The target was YeaZ from Tepidiphilus, a protein involved in the threonylcarbamoyl adenosine modification of tRNA. Its binding site spanned helices, strands and loops, mixing aromatic and charged side chains with accessible backbone.

Target sequence: MDLLAIETSGEIASVALQRGDTVWERRLQGYARHAEHVLPAVQAVLEEAGLAVGQLSAIAFGAGPGAFTGLRLACAVAQGLAMPWSLPLVPVGSLEALAAQAGEGTVLALADARMGQCYHAWFRCCGGRIEALAAAGVDAPEALFPPAGVGPWHVIGQGMEPLWPRLPEAIRAGAVEIVLDATVQSRDLLPLARRMLAEGRALPPWEVAPYYVRDKVALTAEEQAALRQRRVQAS

The binder was a 116-residue nanobody with this starting sequence: QVQLQESGGGLVQAGGSLRLSCAASGNVRSINGMGWYRQAPGKEREFVAGIVEDETGYADSVKGRFTISRDNAKNTVYLQMNSLKPEDTAVYYCAAAAVNGFDDYWGQGTQVTVSS

This is the structural model for those sequences.
């Protein structure tokens, strides 16, 4: 099972390829939001692994939450790569990818949502499976409260150091481990994507919508032009 | 559950302006991004503008003419449409993305008609 993963929703974009037990990764500091920088990184990891796009089993991408331009870019690039070969796509939630890093048990995943808010979700993590305990949300930190009936939990956050003091004592007091500066990179998507693929949760590339749509959603003209230009250059 | 209600559509002369609003209600804490799509008769629905956090994006056909903004206190997004053209005639749909990255919500749409 050979997987490509694309993560462009956060501060640092990255691309990862797994072939067997080997992982190649490229990080793209400061370039996350432009296809002309992501696509060469994809080509580089494919060449290093000795694979063509058509030989991949699936393409995973970060589904968010995160920055608007980055989320649309990850989906558009994944679709553009997958479409000619009808490759399965695996959308991976960013809060789930954070929670996977926290270990076994109940996990509160947090991410800076800017403007004094944070994204939040509660998970039960057991045996590599990640299950949401409540609807994910975005709120000011003061508005968070734990789900009823949960015990102690791990806290894992991305960019949460400035916001942590604003969380209620009920949240902070129940935390048995706290990480506030975690990140989601493309290689962090791979274990979740392999599980999701095995569970039949992959989608055909024409059924995946950028970021937040179940109906057909056309790429923007800019995204379409970038993909057309890459296809012409490759032929 | 999230409900989206559009308003502000109508008939306007070419070169005129309209301001659309989309108010979200229900479990608004679960909404991350919001935006606008449009569908002209006989055409596919297309992206117009979107906003997540404080970042905005636009379709090329509306850049420089349309502006999206958000009032978080009211859970409302706005689309200011200036220099309207007959080709902007469409049903405009508000859409919202859930924080979980998978669920979407849609309004029923509001008609915008731009006459020559």
């Amino acid at each position: 099972m050979d997987l490509l993963a694309i993560e462009t929703s956060g501060e640092i974009a990255s691309v990862a390829l797994q072939r067997g037990d080997t992982v190649w990764e490229r990080r793209l500091q400061g370039y996350a939001r432009h296809a002309e920088h992501v696509l060469p990184a994809v080509q580089a990891v494919l060449e290093e692994a000795g694979l063509a796009v058509g030989q991949l089993s699936a393409i995973a991408f970060g589904a968010g939450p995160g920055a608007f331009t980055g989320l649309r870019l990850a989906c558009a690039v994944a679709q553009g790569l997958a479409m000619p070969w009808s490759l399965p796509l695996v959308p991976v939630g960013s809060l789930e990818a954070l929670a996977a890093q926290a270990g076994e048990g109940t996990v509160l995943a947090l991410a800076d949502a800017r403007m004094g808010q944070c994204y939040h979700a509660w998970f039960r993590c057991c045996g590599g499976r990640i299950e949401a305990l409540a609807a994910a949300g975005v709120d000011a930190p003061e508005a968070l409260f734990p789900p009823a009936g949960v015990g102690p939990w791990h806290v894992i956050g991305q960019g949460m150091e400035p916001l942590w003091p604003r969380l209620p004592e009920a949240i902070r007091a129940g935390a048995v481990e706290i990480v506030l500066d975690a990140t989601v990179q493309s290689r962090d998507l791979l274990p979740l994507a392999r599980r999701m693929l095995a569970e039949g949760r992959a989608l055909p590339p024409w059924e995946v919508a950028p970021y937040y749509v179940r109906d057909k959603v056309a790429l923007t003209a800019e995204e379409q032009a970038a993909l057309r230009q890459r296809r012409v250059q490759a032929s | 559950q999230v409900q989206l209600q559009e308003s502000g559509g109508g008939l306007v002369q070419a070169g005129g302006s309209l301001r659309l609003s989309c108010a979200a209600s229900g479990n608004v804490r679960s909404i991350n991004g919001m935006g606008w799509y449009r569908q002209a008769p006989g055409k596919e629905r297309e992206f117009v503008a979107g906003i997540v956090e404080d970042e905005t994006g636009y379709a090329d056909s509306v850049k420089g003419r349309f502006t999206i903004s958000r009032d978080n206190a009211k859970n409302t997004v706005y689309l200011q449409m200036n220099s309207l053209k007959p080709e902007d005639t469409a049903v405009y749909y508000c859409a919202a993305a859930a924080v979980n990255g998978f669920d979407d919500y849609w309004g029923q749409g509001t008609q915008v008609t731009v006459s020559s």

All structures and binding outcomes here came from computational prediction and were not measured. Residues are numbered sequentially along each chain, without an antibody numbering scheme. Every edit was made in the binder, on the best design so far.

## Mutant 1: I31->V

I31, in CDR1, only grazed target V138. Swapping in valine left a far weaker predicted binder, with no reliable placement on the target. So faint a contact did not explain the loss; isoleucine may instead have supported the loop's shape.

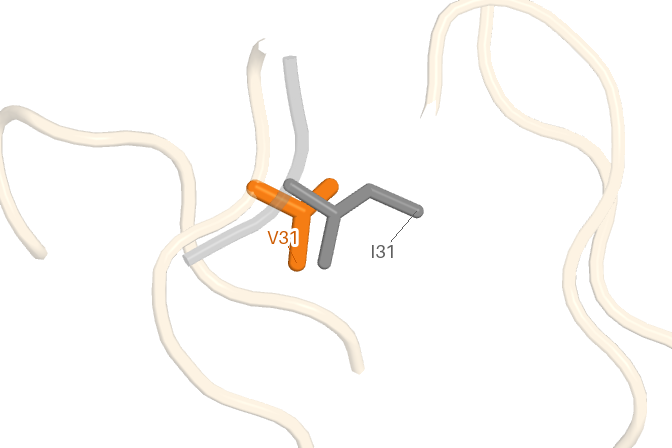
I31->V overlaid on the earlier pose, with the old side chain gray and the new one orange; target residues, blue in other close-ups, are too distant to appear. Each close-up shows one of several predicted models, with close polar atoms joined by dashes; the text counts only contacts that most of the models share.

## Mutant 2: N32->D

N32, in CDR1, lay against target P65 and Y119 and hydrogen-bonded to Y119 and Y211. Predicted binding with aspartate trailed the starting design badly, and no convincing complex emerged. Aspartate has asparagine's shape but carries a charge and lacks its side-chain hydrogen-bond donor, probably a poor trade among these rings.

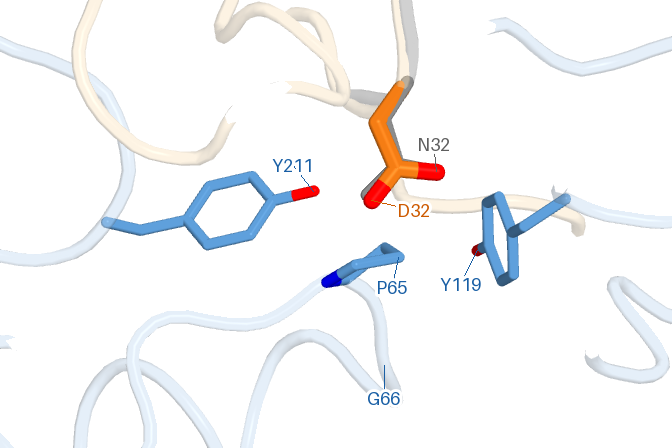
N32->D overlaid on the earlier pose, beside target P65, Y119 and Y211.

## Mutant 3: N100->L

N100, in CDR3, made only slight contact with target A136. Leucine here strongly disfavored binding in the model, leaving the binder's position uncertain. The contacts offered little explanation, though the loop may have depended on asparagine's polarity or backbone preferences.

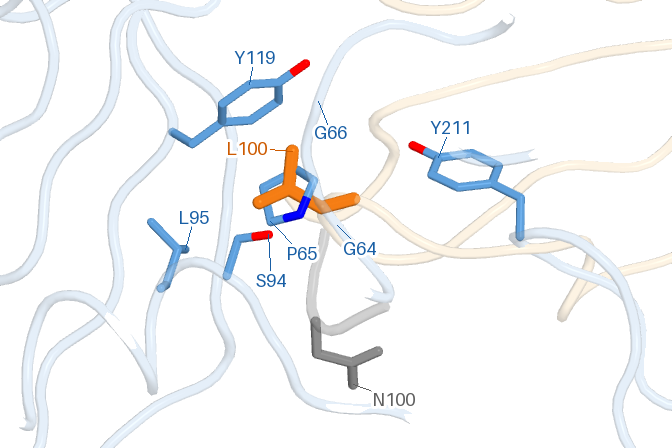
N100->L overlaid on the earlier pose, near target P65, L95, Y119 and Y211.

## Mutant 4: S30->N

S30, in CDR1, brushed target A136 and G137. The asparagine mutant was predicted to bind about as tightly as the starting design, so serine stayed. Asparagine skimmed the same residues plus target A135, suggesting a peripheral position where either polar side chain contributed little.

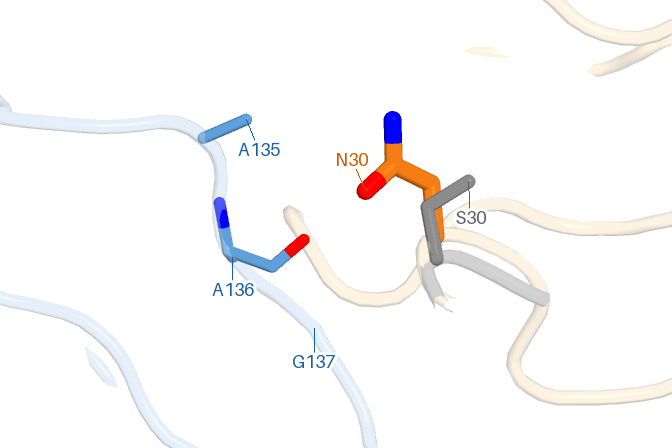
S30->N beside target A135, A136 and G137.

## Mutant 5: S30->P

The same serine, lightly touching target A136 and G137, next became proline. This edit was computed to be highly unfavorable for binding, and it yielded no dependable bound arrangement. Since asparagine was tolerated, the likely problem lay in the backbone: proline restricts its angles and removes its amide hydrogen.

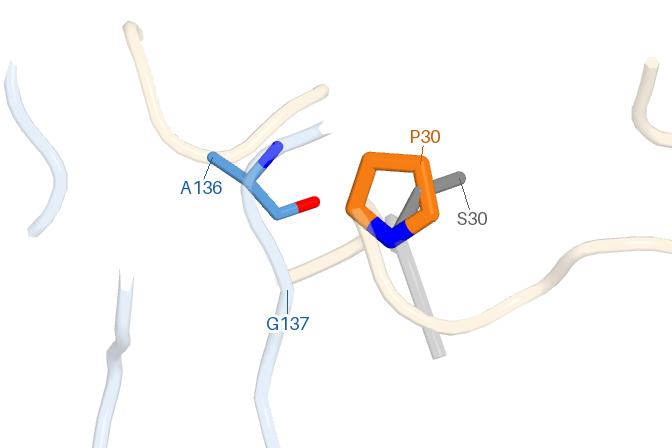
S30->P overlaid on the earlier pose, next to target A136 and G137.

## Mutant 6: E55->V

E55, in CDR2, rested against target F68 and T69, hydrogen-bonding to T69 and the backbone of F68. Putting valine there made the binder much weaker in the prediction, with no trustworthy docking. A short, nonpolar side chain cannot make those bonds, which probably helped anchor CDR2 to this target helix.

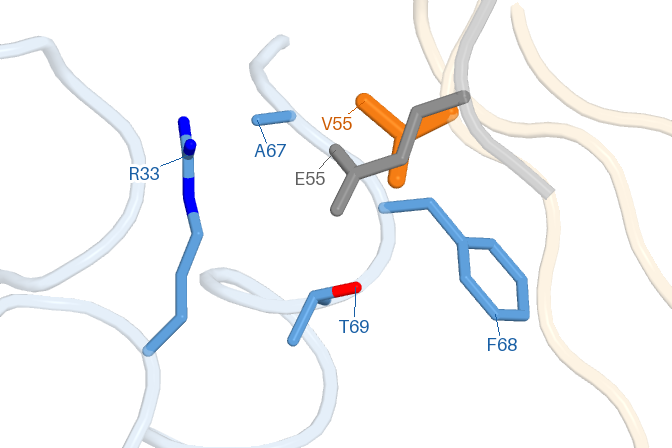
E55->V overlaid on the earlier pose, with target A67, F68 and T69.

## Mutant 7: G57->D

G57, in CDR2, scarcely reached target F68. Predicted binding by the aspartate mutant surpassed that of the starting design, making it the best design so far, and D57 was carried forward.

Aspartate packed against target F68 and formed a salt bridge with R72. The binder shifted, and its A97 lost contact with target Y211. Supplying a charge partner where there had been no side chain plausibly outweighed that loss.

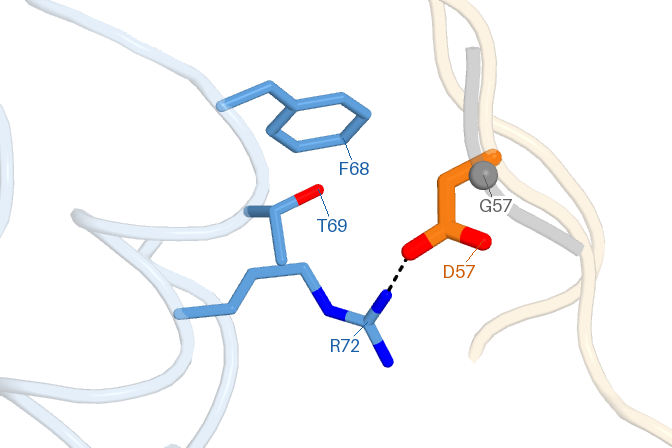
G57->D with target F68, T69 and R72.

## Mutant 8: E53->D

E53, in CDR2, lay along target A113, R114 and Y119 and hydrogen-bonded to Y119. Shortening it to aspartate disfavored predicted binding. The bond to Y119 survived, but the packing disappeared, as did the hydrogen bond from binder E55 to target T69. With charge unchanged, glutamate's extra reach appeared to be what mattered.

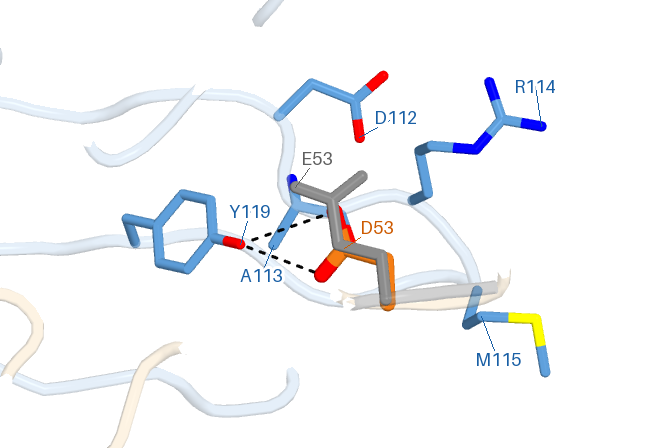
E53->D near target A113, R114 and Y119.

## Mutant 9: N32->Y

In the best design so far, CDR1's N32 still contacted target P65 and Y119, with a hydrogen bond to the latter. The tyrosine mutant was predicted to bind more tightly, and Y32 was kept alongside D57.

Tyrosine gave up that bond but nestled against target G64, P65, L71 and Y119 and hydrogen-bonded to the backbone of A63. As the binder repositioned, its Y37 gained contact with target P210 and its V99 lost contact with target V138. A large, neutral ring seemingly filled space that asparagine left open, without aspartate's charge.

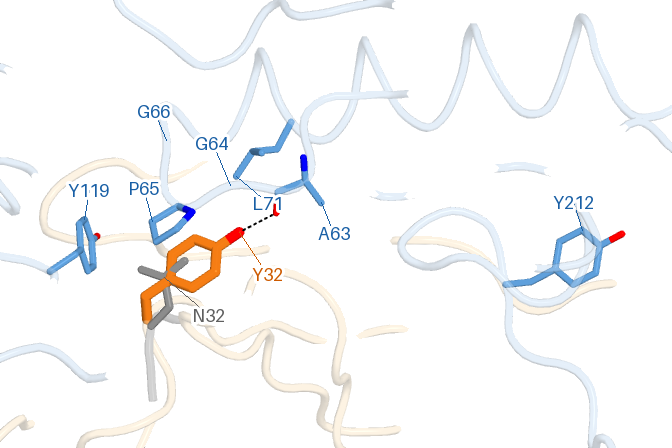
N32->Y among target A63, G64, P65, L71 and Y119.

## Mutant 10: F102->P

F102, in CDR3, leaned on target P91. Proline was very unfavorable for modelled binding. It made no consistent target contact, and the binder moved. Removing the aromatic ring and constraining the loop could both have contributed.

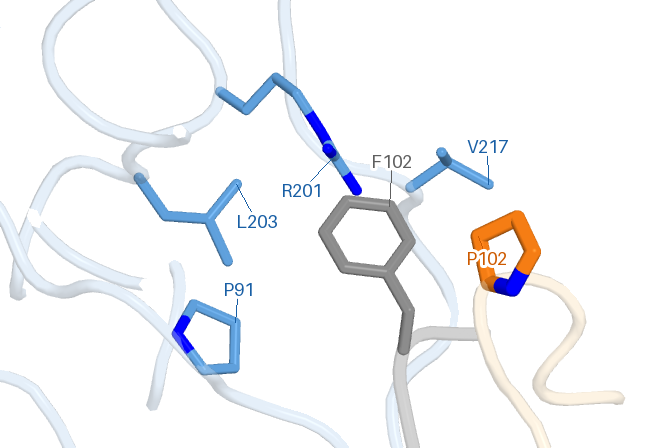
F102->P near target P91, R201 and L203.

## Mutant 11: D54->W

D54, in CDR2, had initially formed a salt bridge with target R114 but now only grazed M115. Swapping in tryptophan produced a far weaker predicted binder.

The ring packed against target A113 and R114, but binder E53 lost its packing with R114 and its hydrogen bond to target Y119. Binder Y32 also lost its bond to target A63. The bulky newcomer apparently made its contacts at the expense of more useful ones.

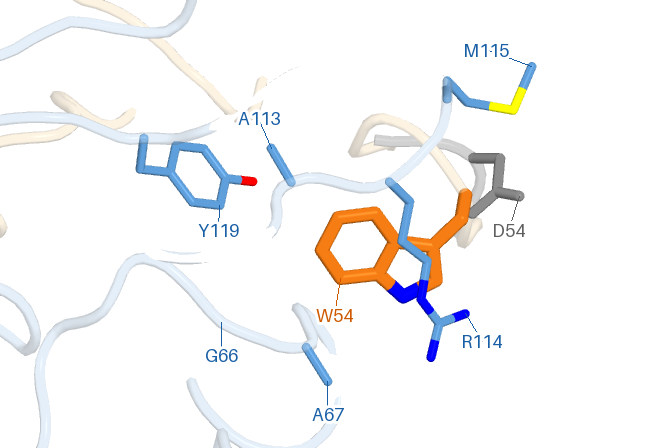
D54->W beside target A113, R114, M115 and Y119.

## Mutant 12: F102->Y

CDR3's F102, still resting on target P91, gained a hydroxyl by becoming tyrosine. Computed binding exceeded that of the best design so far, and Y102 joined Y32 and D57.

The ring now met target V92, G93 and M196, and the residue hydrogen-bonded to E96 and the backbone of G93. Binder V99 also regained contact with target V138. Unlike proline, tyrosine preserved aromatic packing, and its hydroxyl probably helped by finding polar partners.

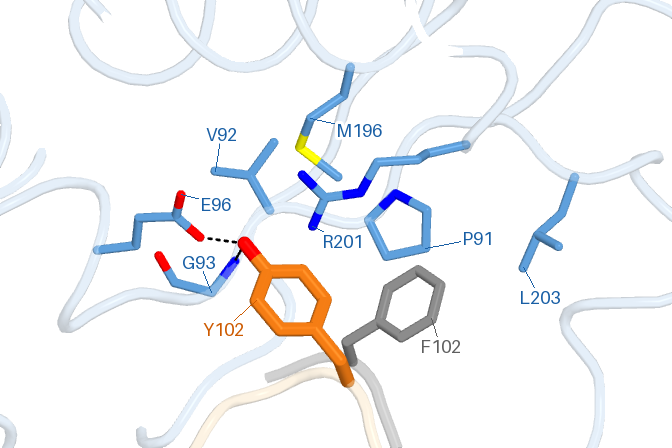
F102->Y with target P91, V92, G93, E96 and M196.

## Mutant 13: G101->Y

G101, in CDR3, lightly touched target A63, G64 and G93. Tyrosine at this position strongly disfavored predicted binding.

It contacted target A63, P91 and R214 in a shifted complex. New contacts appeared elsewhere too, but binder Y37 and F47 lost their packing against target P210 and R72, respectively, and binder E55 lost its bond to the target's T69 backbone. Glycine's small size likely let the rest of the interface seat well.

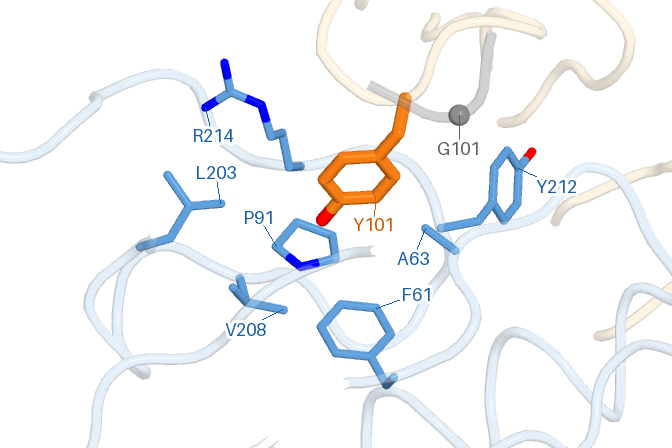
G101->Y near target A63, P91 and R214.

## Mutant 14: N100->V

CDR3's N100 now made glancing contact with target G93 and A136. The valine mutant was expected to bind far less tightly than the best design so far.

Valine packed against target L95, F123 and A136, and the binder shifted. Despite some gains nearby, binder V99 lost target A136 and V138, and binder Y102 lost its bond to target G93. Together with the leucine result, this suggested that hydrophobic replacements disturbed how CDR3 presented its other residues.

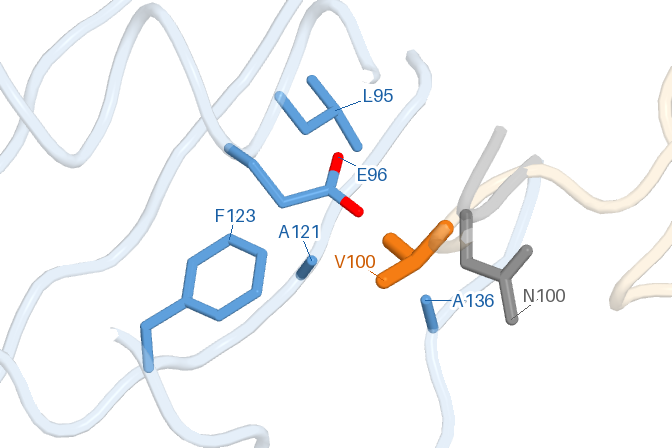
N100->V among target L95, F123 and A136.

## Mutant 15: R29->V

R29, in CDR1, formed a salt bridge with target D139 and hydrogen bonds to Q117 and the backbone of V138. Valine was unfavorable for predicted binding. It kept the backbone-to-backbone bond with V138 and touched D139, but lost arginine's side-chain bonds, the likely source of the decline.

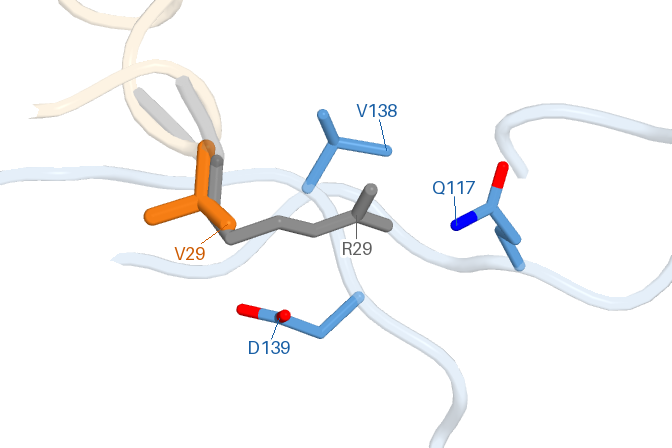
R29->V beside target Q117, V138 and D139.

## Mutant 16: V99->M

V99, in CDR3, sat against target Y119, A136, G137 and V138. Introducing methionine left a much weaker binder in the model, with no well-defined bound position. Both residues are hydrophobic, so the site probably favored valine's compact, branched shape over a longer, flexible chain.

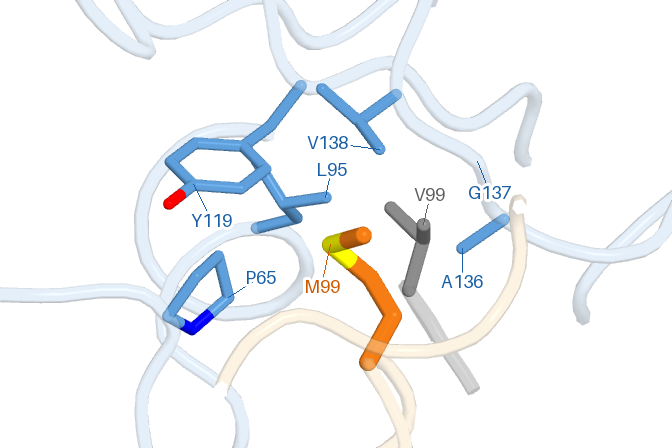
V99->M overlaid on the earlier pose, with target Y119, A136, G137 and V138.

## The resulting design

The best design overall carried N32->Y, G57->D and F102->Y, one edit in each CDR. Its predicted binding was far better than the starting design's, and its interface was modelled with confidence.

Final sequence: QVQLQESGGGLVQAGGSLRLSCAASGNVRSIYGMGWYRQAPGKEREFVAGIVEDETDYADSVKGRFTISRDNAKNTVYLQMNSLKPEDTAVYYCAAAAVNGYDDYWGQGTQVTVSS

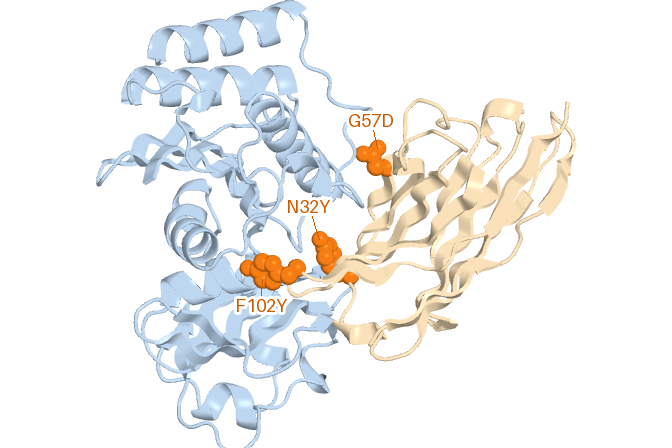
The whole final complex, with the target pale blue, the binder pale orange and the side chains changed by N32->Y, G57->D and F102->Y as orange spheres.

## What this target wanted from a binder

The predictions favored tyrosines at two binder positions: 32, to pack against target P65, L71 and Y119, and 102, to combine packing with hydrogen bonds to target G93 and E96. They also favored an acidic CDR2, with a long E53 reaching target A113, R114 and Y119, E55 bonding to target F68 and T69, and D54 and D57 pairing with target R114 and R72, respectively.

Along the target strand from G137 to D139, the preferred binder residues were a compact, hydrophobic V99 and a positively charged R29. Binder framework residues Y37, F47 and W106 and CDR2's V52 added packing, although none was edited.

The predictions argued against proline at binder positions 30 and 102, aspartate at 32, shorter side chains at 29, 31, 53 and 55, extra bulk at 54, 99 and 101, and hydrophobic replacements at 100. They favored keeping even lightly contacting binder residues such as I31, N100 and G101, and weighing each new contact against what it displaced elsewhere.